# A minibinder against the autoproteolytic subunit of DNA polymerase V

The starting design was a helical minibinder of 67 residues, modelled against the autoproteolytic subunit of the bacterial translesion error-prone DNA polymerase V. Every structure and binding outcome described here was computed rather than measured.

Target sequence: MNVEAIYAPDLSTRYKLPIFLGRLPAGFPSPADDYLEGKLDLNRHLIKHPAATFFVRVTGDSMTGAGIHSGDLLIVDRSLEAIDGNVIVAALDGELTVKRLYKRDTALRLLPANPDYQPIEIQAQQSFEIWGVVTNVIHAL

Starting design: DPNDELILKLWARAGVGEEELRNPRTEAGRLARAALRAYRAGDYAAMRRWERRYIALRERQMREEQQ

A model of the two together, with the target as the first chain:
């Protein structure tokens, strides 16, 4: 799965929007009144480290088993230390790719989330850098 | 180098423009330039160490601005 575009978040705006927080106590006159309503700003909710976060638009189908499809937007945090099982953006021989990190004992691999693709073993002669950890997928229906 | 352009775009959009990177007047600009120089030298471990300092500084500044 390849990176098609990269965006920085716009941190200059505030949009606190309604979200249901849970059911209200019994005795309310309608189903809509059964739910407690709060406010949510998606940037504040989803972006934990604004100075370290960027968005990537992706192409390809190697990560569909992780719920990531061509055209999706990913939230990527560069301040996180990547651990085994994380979905990451990595530079491999100068190309940005999205894969699941396999990091156990001395083994280091990039795993697809699609049985039609093969794991990538990181070879000693390859340049490999983890650019960031994917924290969220935004998929348009 | 397409990766250099990517890094410049990320820091420019995060508030460190090209002029600040060439002639830094702030601590954030100096840290970002140190990270960029380490990256161009192929020292990715040093680049990440400088970047962590940059991120920590900016996260602190953003919290102070949001009192």

Two binder helices met the target. On helix 1, L6, I7, L10 and R13 covered a nonpolar surface formed by target I6, A8, F54 and W131. On helix 4, Y44 leaned on target E129, R48 and E51 engaged target R78, and I55, E59 and M62 followed the target's H49–A52 loop.

Each candidate was made from the baseline, the best design up to that point, and compared with it. Residues belong to the binder unless marked as the target's.

## Helix 4, target R78 and the H49–A52 loop

Predicted affinity after E59->D turned out lower. E59 had rested against target H49 and A51 and hydrogen-bonded to the backbone of the latter, whereas the candidate could not be placed reliably. Aspartate keeps the charge but is one methylene shorter, which suggests that reach mattered here.

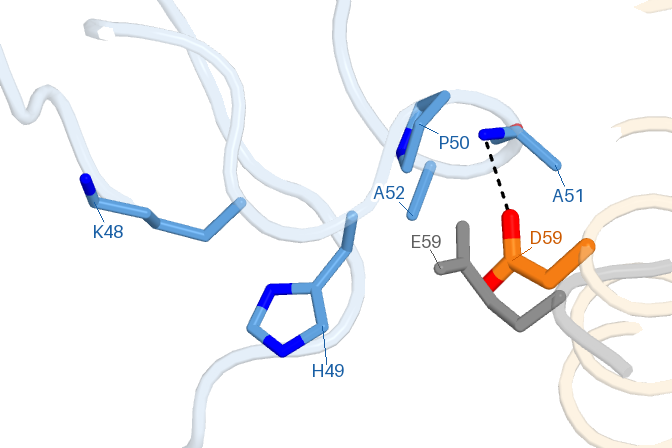
E59->D, with the old side chain in gray, the new one in orange, and target residues including H49, P50 and A51 in blue. Here and below, any dashes link polar atoms that lie close in one sampled model; the description keeps to bonds found in a majority of the models.

Relative to the baseline, E51->Q with Y54->F was predicted to strongly disfavor complex formation. E51 had formed a salt bridge with target R78, while Y54 had only grazed target A51. No dependable pose emerged. Neutralizing the glutamate seemed the likelier cause, although the paired substitutions could not be separated.

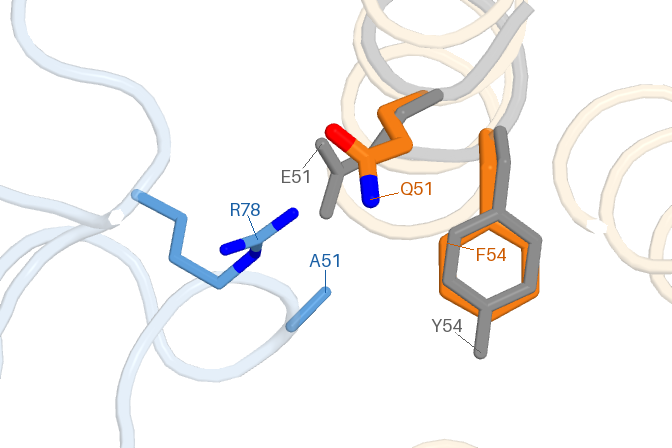
E51->Q and Y54->F, overlaid on the earlier pose beside target A51 and R78.

E51->P with R58->P yielded a binder expected to grip the target far less firmly. The pair removed the charge facing target R78 and an arginine that had brushed target A51, and the binding position became uncertain. Proline also lacks a backbone amide hydrogen, so two of them may have disrupted helix 4. The starting design remained the baseline.

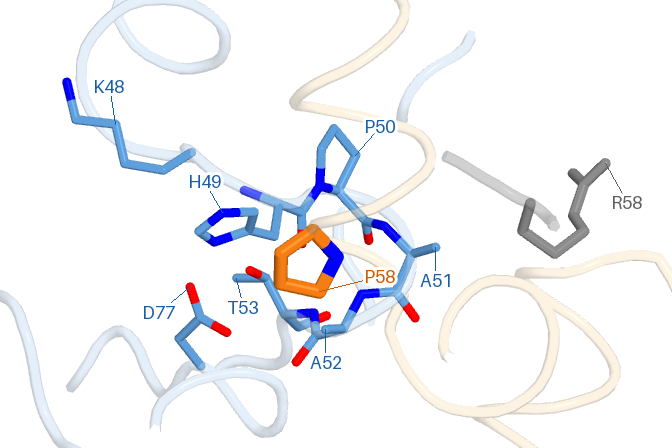
R58->P, overlaid on the earlier pose near target P50, A51, A52 and D77.

## Both helices against the target's strands

A14->Y was predicted to strengthen binding. Alanine had made no steady contact, but tyrosine reached target I6 and F54 and hydrogen-bonded to the backbone of target I6. The binder also shifted, bringing D1, P2 and N3 against target S127, D93 and A91, respectively, while L6, I7 and L10 gave up some packing. The benefit may have come from both the larger side chain and the new seating. This candidate became the baseline.

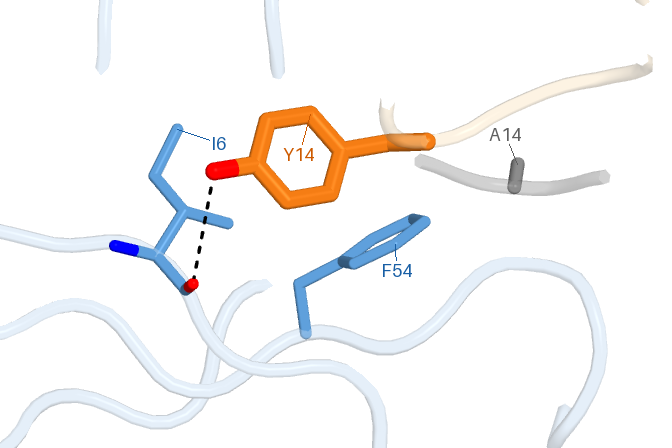
A14->Y beside target I6 and F54, with the old binder overlaid on the new pose.

With E51->D, the modelled binder was likely looser than the baseline. Aspartate preserved the salt bridge to target R78, and I7 and Y14 even gained packing against target W131 and A8. The contacts therefore did not explain the decline, though a shorter side chain might form the bridge with poorer geometry.

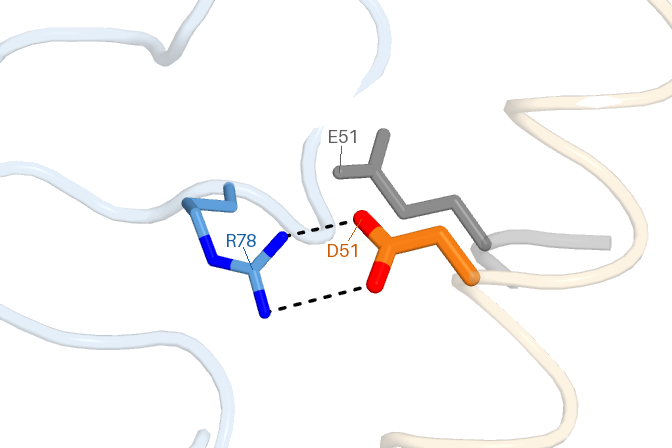
E51->D beside target R78.

Computed affinity following D1->S and I55->Y came out much lower. Serine lost the hydrogen bond from D1 to target S127. Tyrosine kept the isoleucine's contacts with target A52 and S79, adding target A51 and a hydrogen bond to target R78. However, the pose shifted, and P2 and N3 let go of target D93 and A91. Local gains on helix 4 apparently failed to offset losses at the N-terminus.

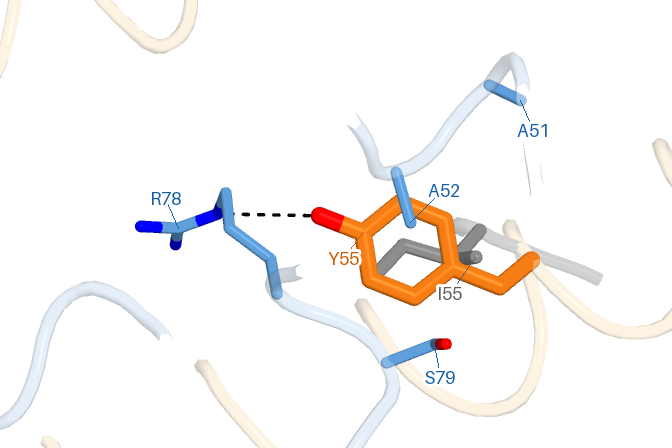
I55->Y among target A51, A52, R78 and S79.

In the prediction, R48->A seemed to strongly disfavor complex formation. In this baseline R48 formed a salt bridge with target E129, which a methyl group cannot replace, and the candidate found no convincing placement.

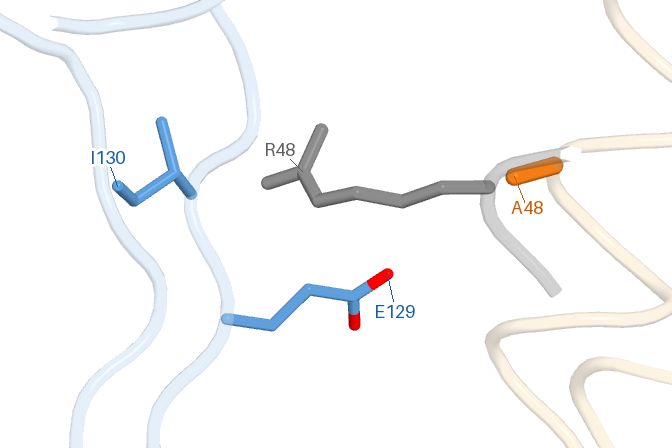
R48->A beside target E129 and I130.

R48->V gave a binder predicted to hold the target much less firmly. The charged partner for target E129 was again missing, and the pose was again unresolved. Since valine's extra bulk offered no rescue, this position probably depended on arginine's charge, its length or both.

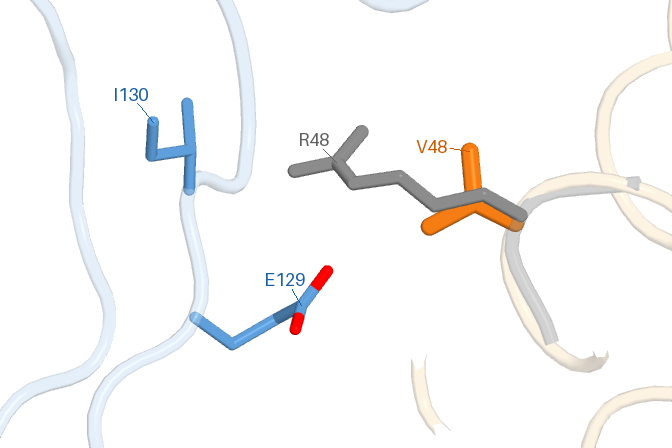
R48->V, overlaid on the earlier pose beside target E129 and I130.

The expectation for L10->M with E51->K was greatly weakened binding. L10 had nestled against target L96 and W131, and E51 had paired with target R78. No reliable pose was available to inspect, but methionine is a conservative replacement, whereas lysine would set one positive charge against another. Repulsion was thus the more plausible explanation. The baseline still carried only A14->Y.

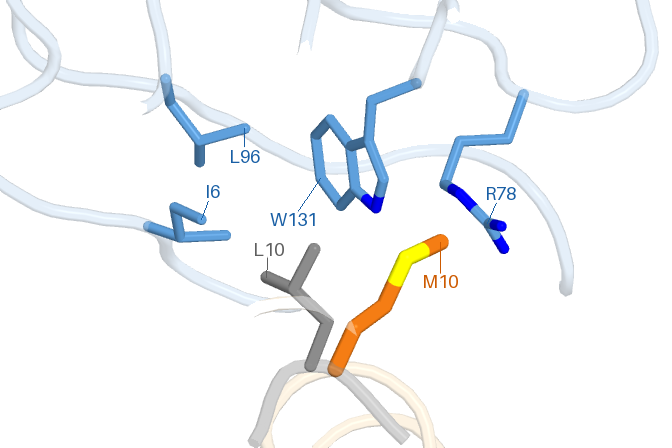
L10->M, overlaid on the earlier pose among target I6, R78, L96 and W131.

## Helix 1 and the surroundings of target E129

With I7->Y and R13->V, the binder was predicted to be far tighter than the baseline. R13 had no steady contact in that baseline, whereas valine settled against target I6 and A8, a nonpolar patch suited to a compact hydrocarbon side chain. Position 7 stayed peripheral, trading a light touch on target A91 for light touches on target R78 and W131.

Elsewhere, L6 gained target W131 and L10 gained target F54 and R78, while Y14 left target I6 and F54 and I55 left target S79. Better packing along helix 1 probably explained the result, though neither substitution was tested alone. Both were carried forward.

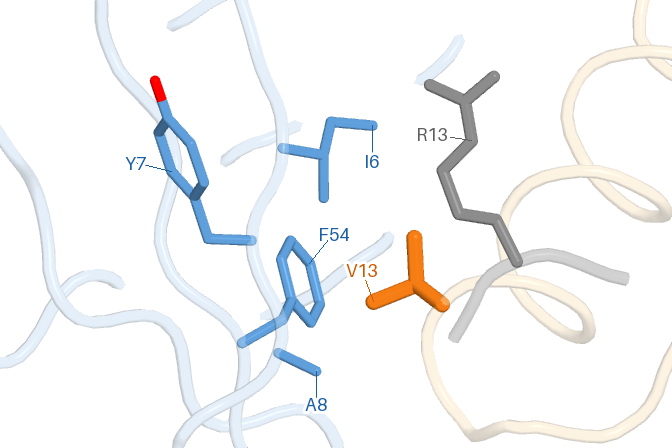
R13->V beside target I6, Y7, A8 and F54, with the old binder overlaid on the new pose.

Predicted affinity after N3->P proved much lower. N3 had lain against target A91 and S127 and hydrogen-bonded to the backbone of target G94 and S127. Proline made no lasting contact, and D1 and P2 lost contacts too. The asparagine's amide appeared to fasten the N-terminus in a way that proline's ring could not.

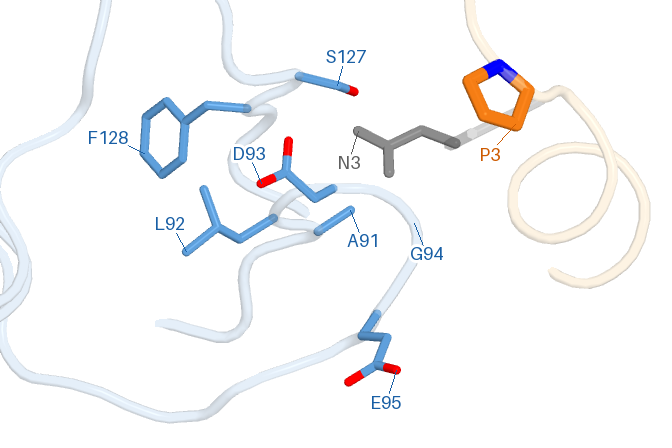
N3->P near target A91, D93, G94 and S127.

Compared with the baseline, L10->R was computed to strongly disfavor the complex. Leucine had fitted among target F54, R78 and W131. Arginine gained a salt bridge to target E129, but lost target F54 and brought its charge close to target R78, whose backbone also lost a hydrogen bond from R48. The new ion pair seemed poor compensation for repulsion and lost nonpolar packing.

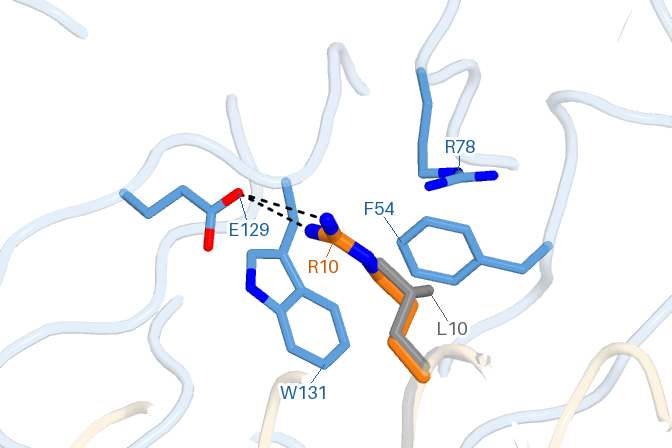
L10->R among target F54, R78, E129 and W131.

Y39->R with I55->T produced a binder expected to grip more firmly. Y39, on helix 3, had no consistent partner, but arginine formed a salt bridge with target E129. Threonine kept the isoleucine's contact with target A51 and dropped the one with target A52. N3 gained a hydrogen bond to target E129, and Y14 gained one to the backbone of target T53, although D1 left target S127 and approached the like charge of target E129. The added polar contacts plausibly outweighed the losses, and the two substitutions entered the baseline together.

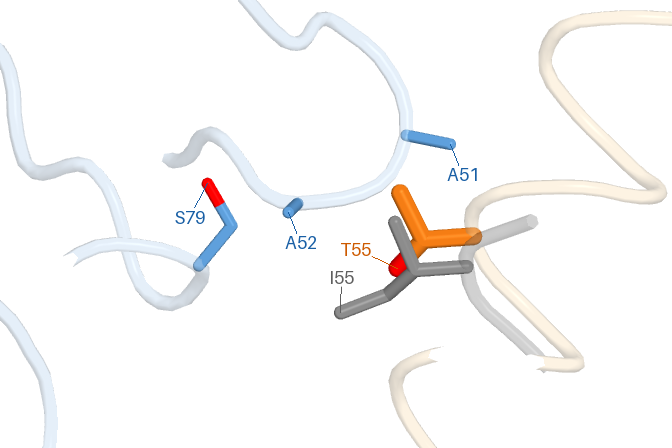
I55->T beside target A51, A52 and S79.

## The surface around target F54, R78 and W131

L10->M with Y14->A was predicted to leave binding about unchanged. Methionine kept the leucine's contacts with target F54, R78 and W131. Alanine gave up the tyrosine's hold on target A52 and T53 but met target F54, as did V13. Tyrosine may have mattered less in this setting than when it was introduced, or methionine may have compensated for its removal. The baseline was retained.

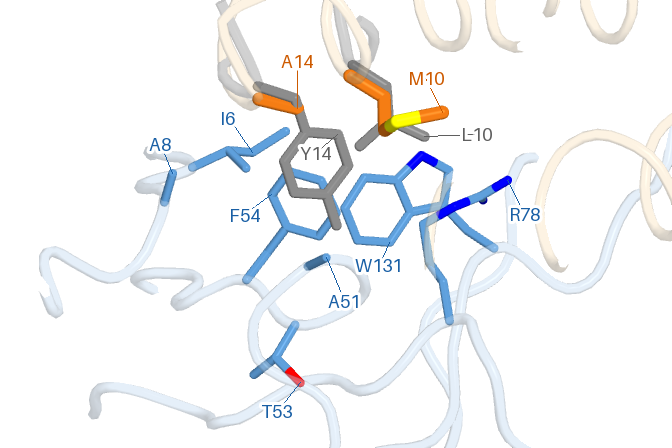
L10->M and Y14->A near target T53, F54, R78 and W131.

With L6->Q and E51->W, the modelled complex was likely far looser. L6 had lain across target G94, E95, L96 and W131. Glutamine kept the last two and hydrogen-bonded to the backbone of target G94, while tryptophan replaced the salt bridge to target R78 with simple packing. Either the lost ion pair or a polar amide on a nonpolar surface could have been responsible.

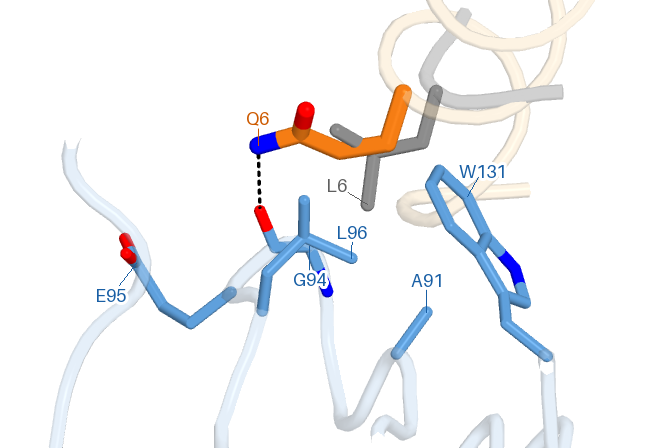
L6->Q beside target G94, E95, L96 and W131.

Computed affinity following L10->A and Y14->N was much lower. Both new residues touched target F54, but position 10 lost target R78 and W131, position 14 lost target A52 and T53, and L6 slipped off target W131. Because the tyrosine's removal had been tolerated alongside M10, the shrinkage at position 10 was the stronger suspect, though asparagine may have added a cost.

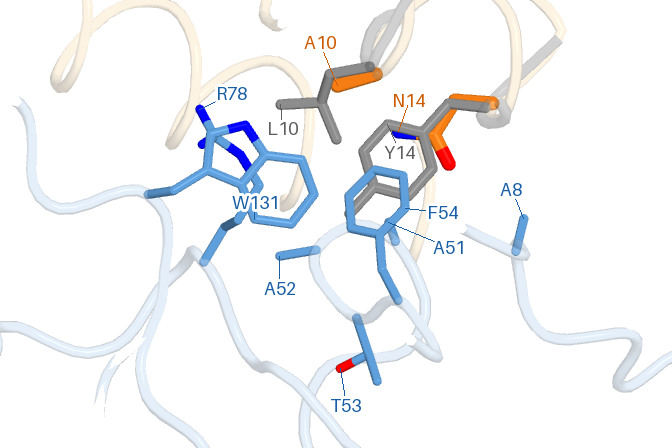
L10->A and Y14->N near target A52, T53, F54, R78 and W131.

## The polar contacts at the flanks

R39->H with E51->W was predicted to make complex formation far less favorable. Histidine made no steady contact where arginine had paired with target E129, and N3 lost its hydrogen bond to that residue. Tryptophan lay against target R78 without balancing its charge. The loss of both salt bridges offered a reasonable explanation, with each one's share unknown.

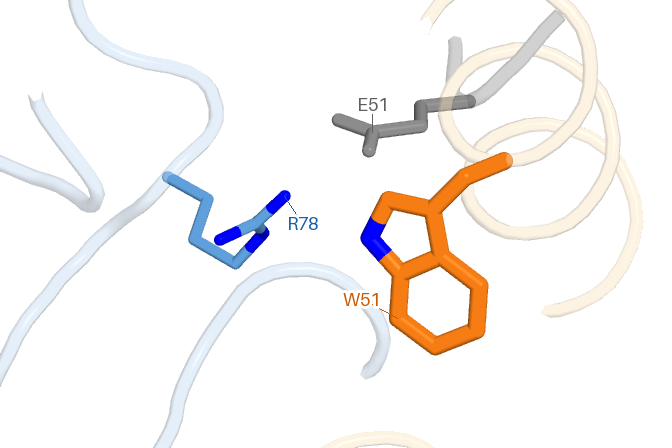
E51->W beside target R78.

N3->L with T55->Y yielded a binder modelled as gripping far less firmly. Leucine touched target A91 and G94 but could not reproduce the asparagine's hydrogen bonds, and P2 lost target D93 and S127. Tyrosine extended from target A51 to target A52 and R78, hydrogen-bonding to the latter. As with the earlier Y55 candidate, a loosened N-terminus obscured the tyrosine's own effect. Neither substitution was kept.

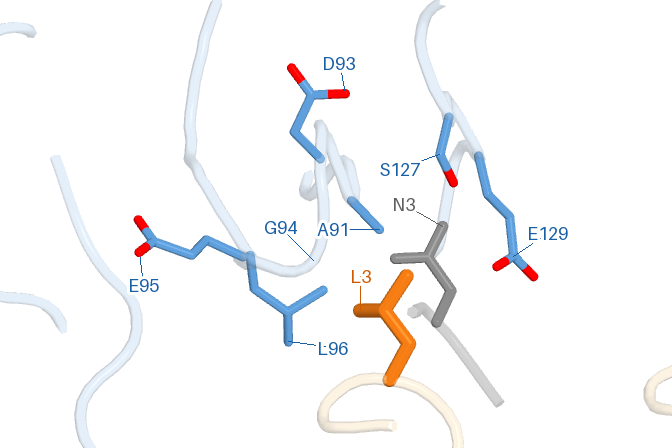
N3->L near target A91, G94, S127 and E129.

## The interface as a whole

The best design combined A14->Y, I7->Y, R13->V, Y39->R and I55->T. It was predicted to bind far better than the start, with a confidently modelled interface.

Final design: DPNDELYLKLWAVYGVGEEELRNPRTEAGRLARAALRARRAGDYAAMRRWERRYTALRERQMREEQQ

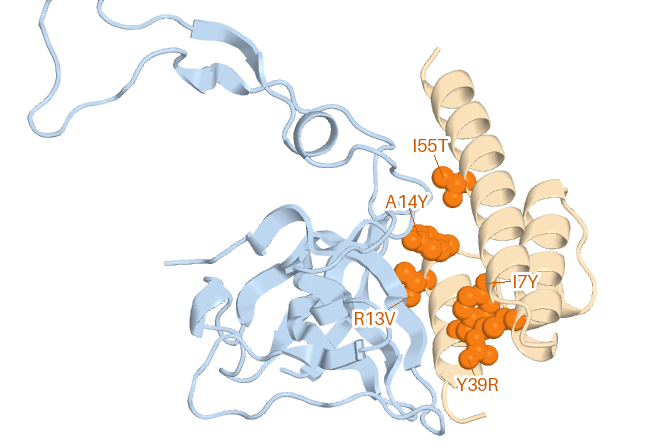
The final complex, with the target in pale blue, the binder in pale orange, and side chains that differ from the start as orange spheres.

The predictions favored a nonpolar face on helix 1: leucine at position 6 against target L96 and W131, leucine or possibly methionine at 10 against target F54 and W131, and valine at 13, tested together with Y7, against target I6 and A8. Tyrosine at 14 helped initially but later appeared replaceable. At the start of the helix, they favored asparagine at 3, hydrogen-bonded to the target backbone.

Around that face, they favored long side chains with complementary chemistry: glutamate at 51 for target R78, glutamate at 59 for the backbone of target A51, and arginine at 39, tested together with T55, for target E129. Arginine at 48 was also preferred when tested, although it was not among the final design's steady contacts.

The changes to avoid, on these predictions, were shortening either glutamate, placing a small nonpolar residue at 48, putting a positive charge at 10, and removing the amide at 3. Every combination that eliminated the negative charge at 51 also fared poorly, as did those with alanine at 10 or prolines within helix 4.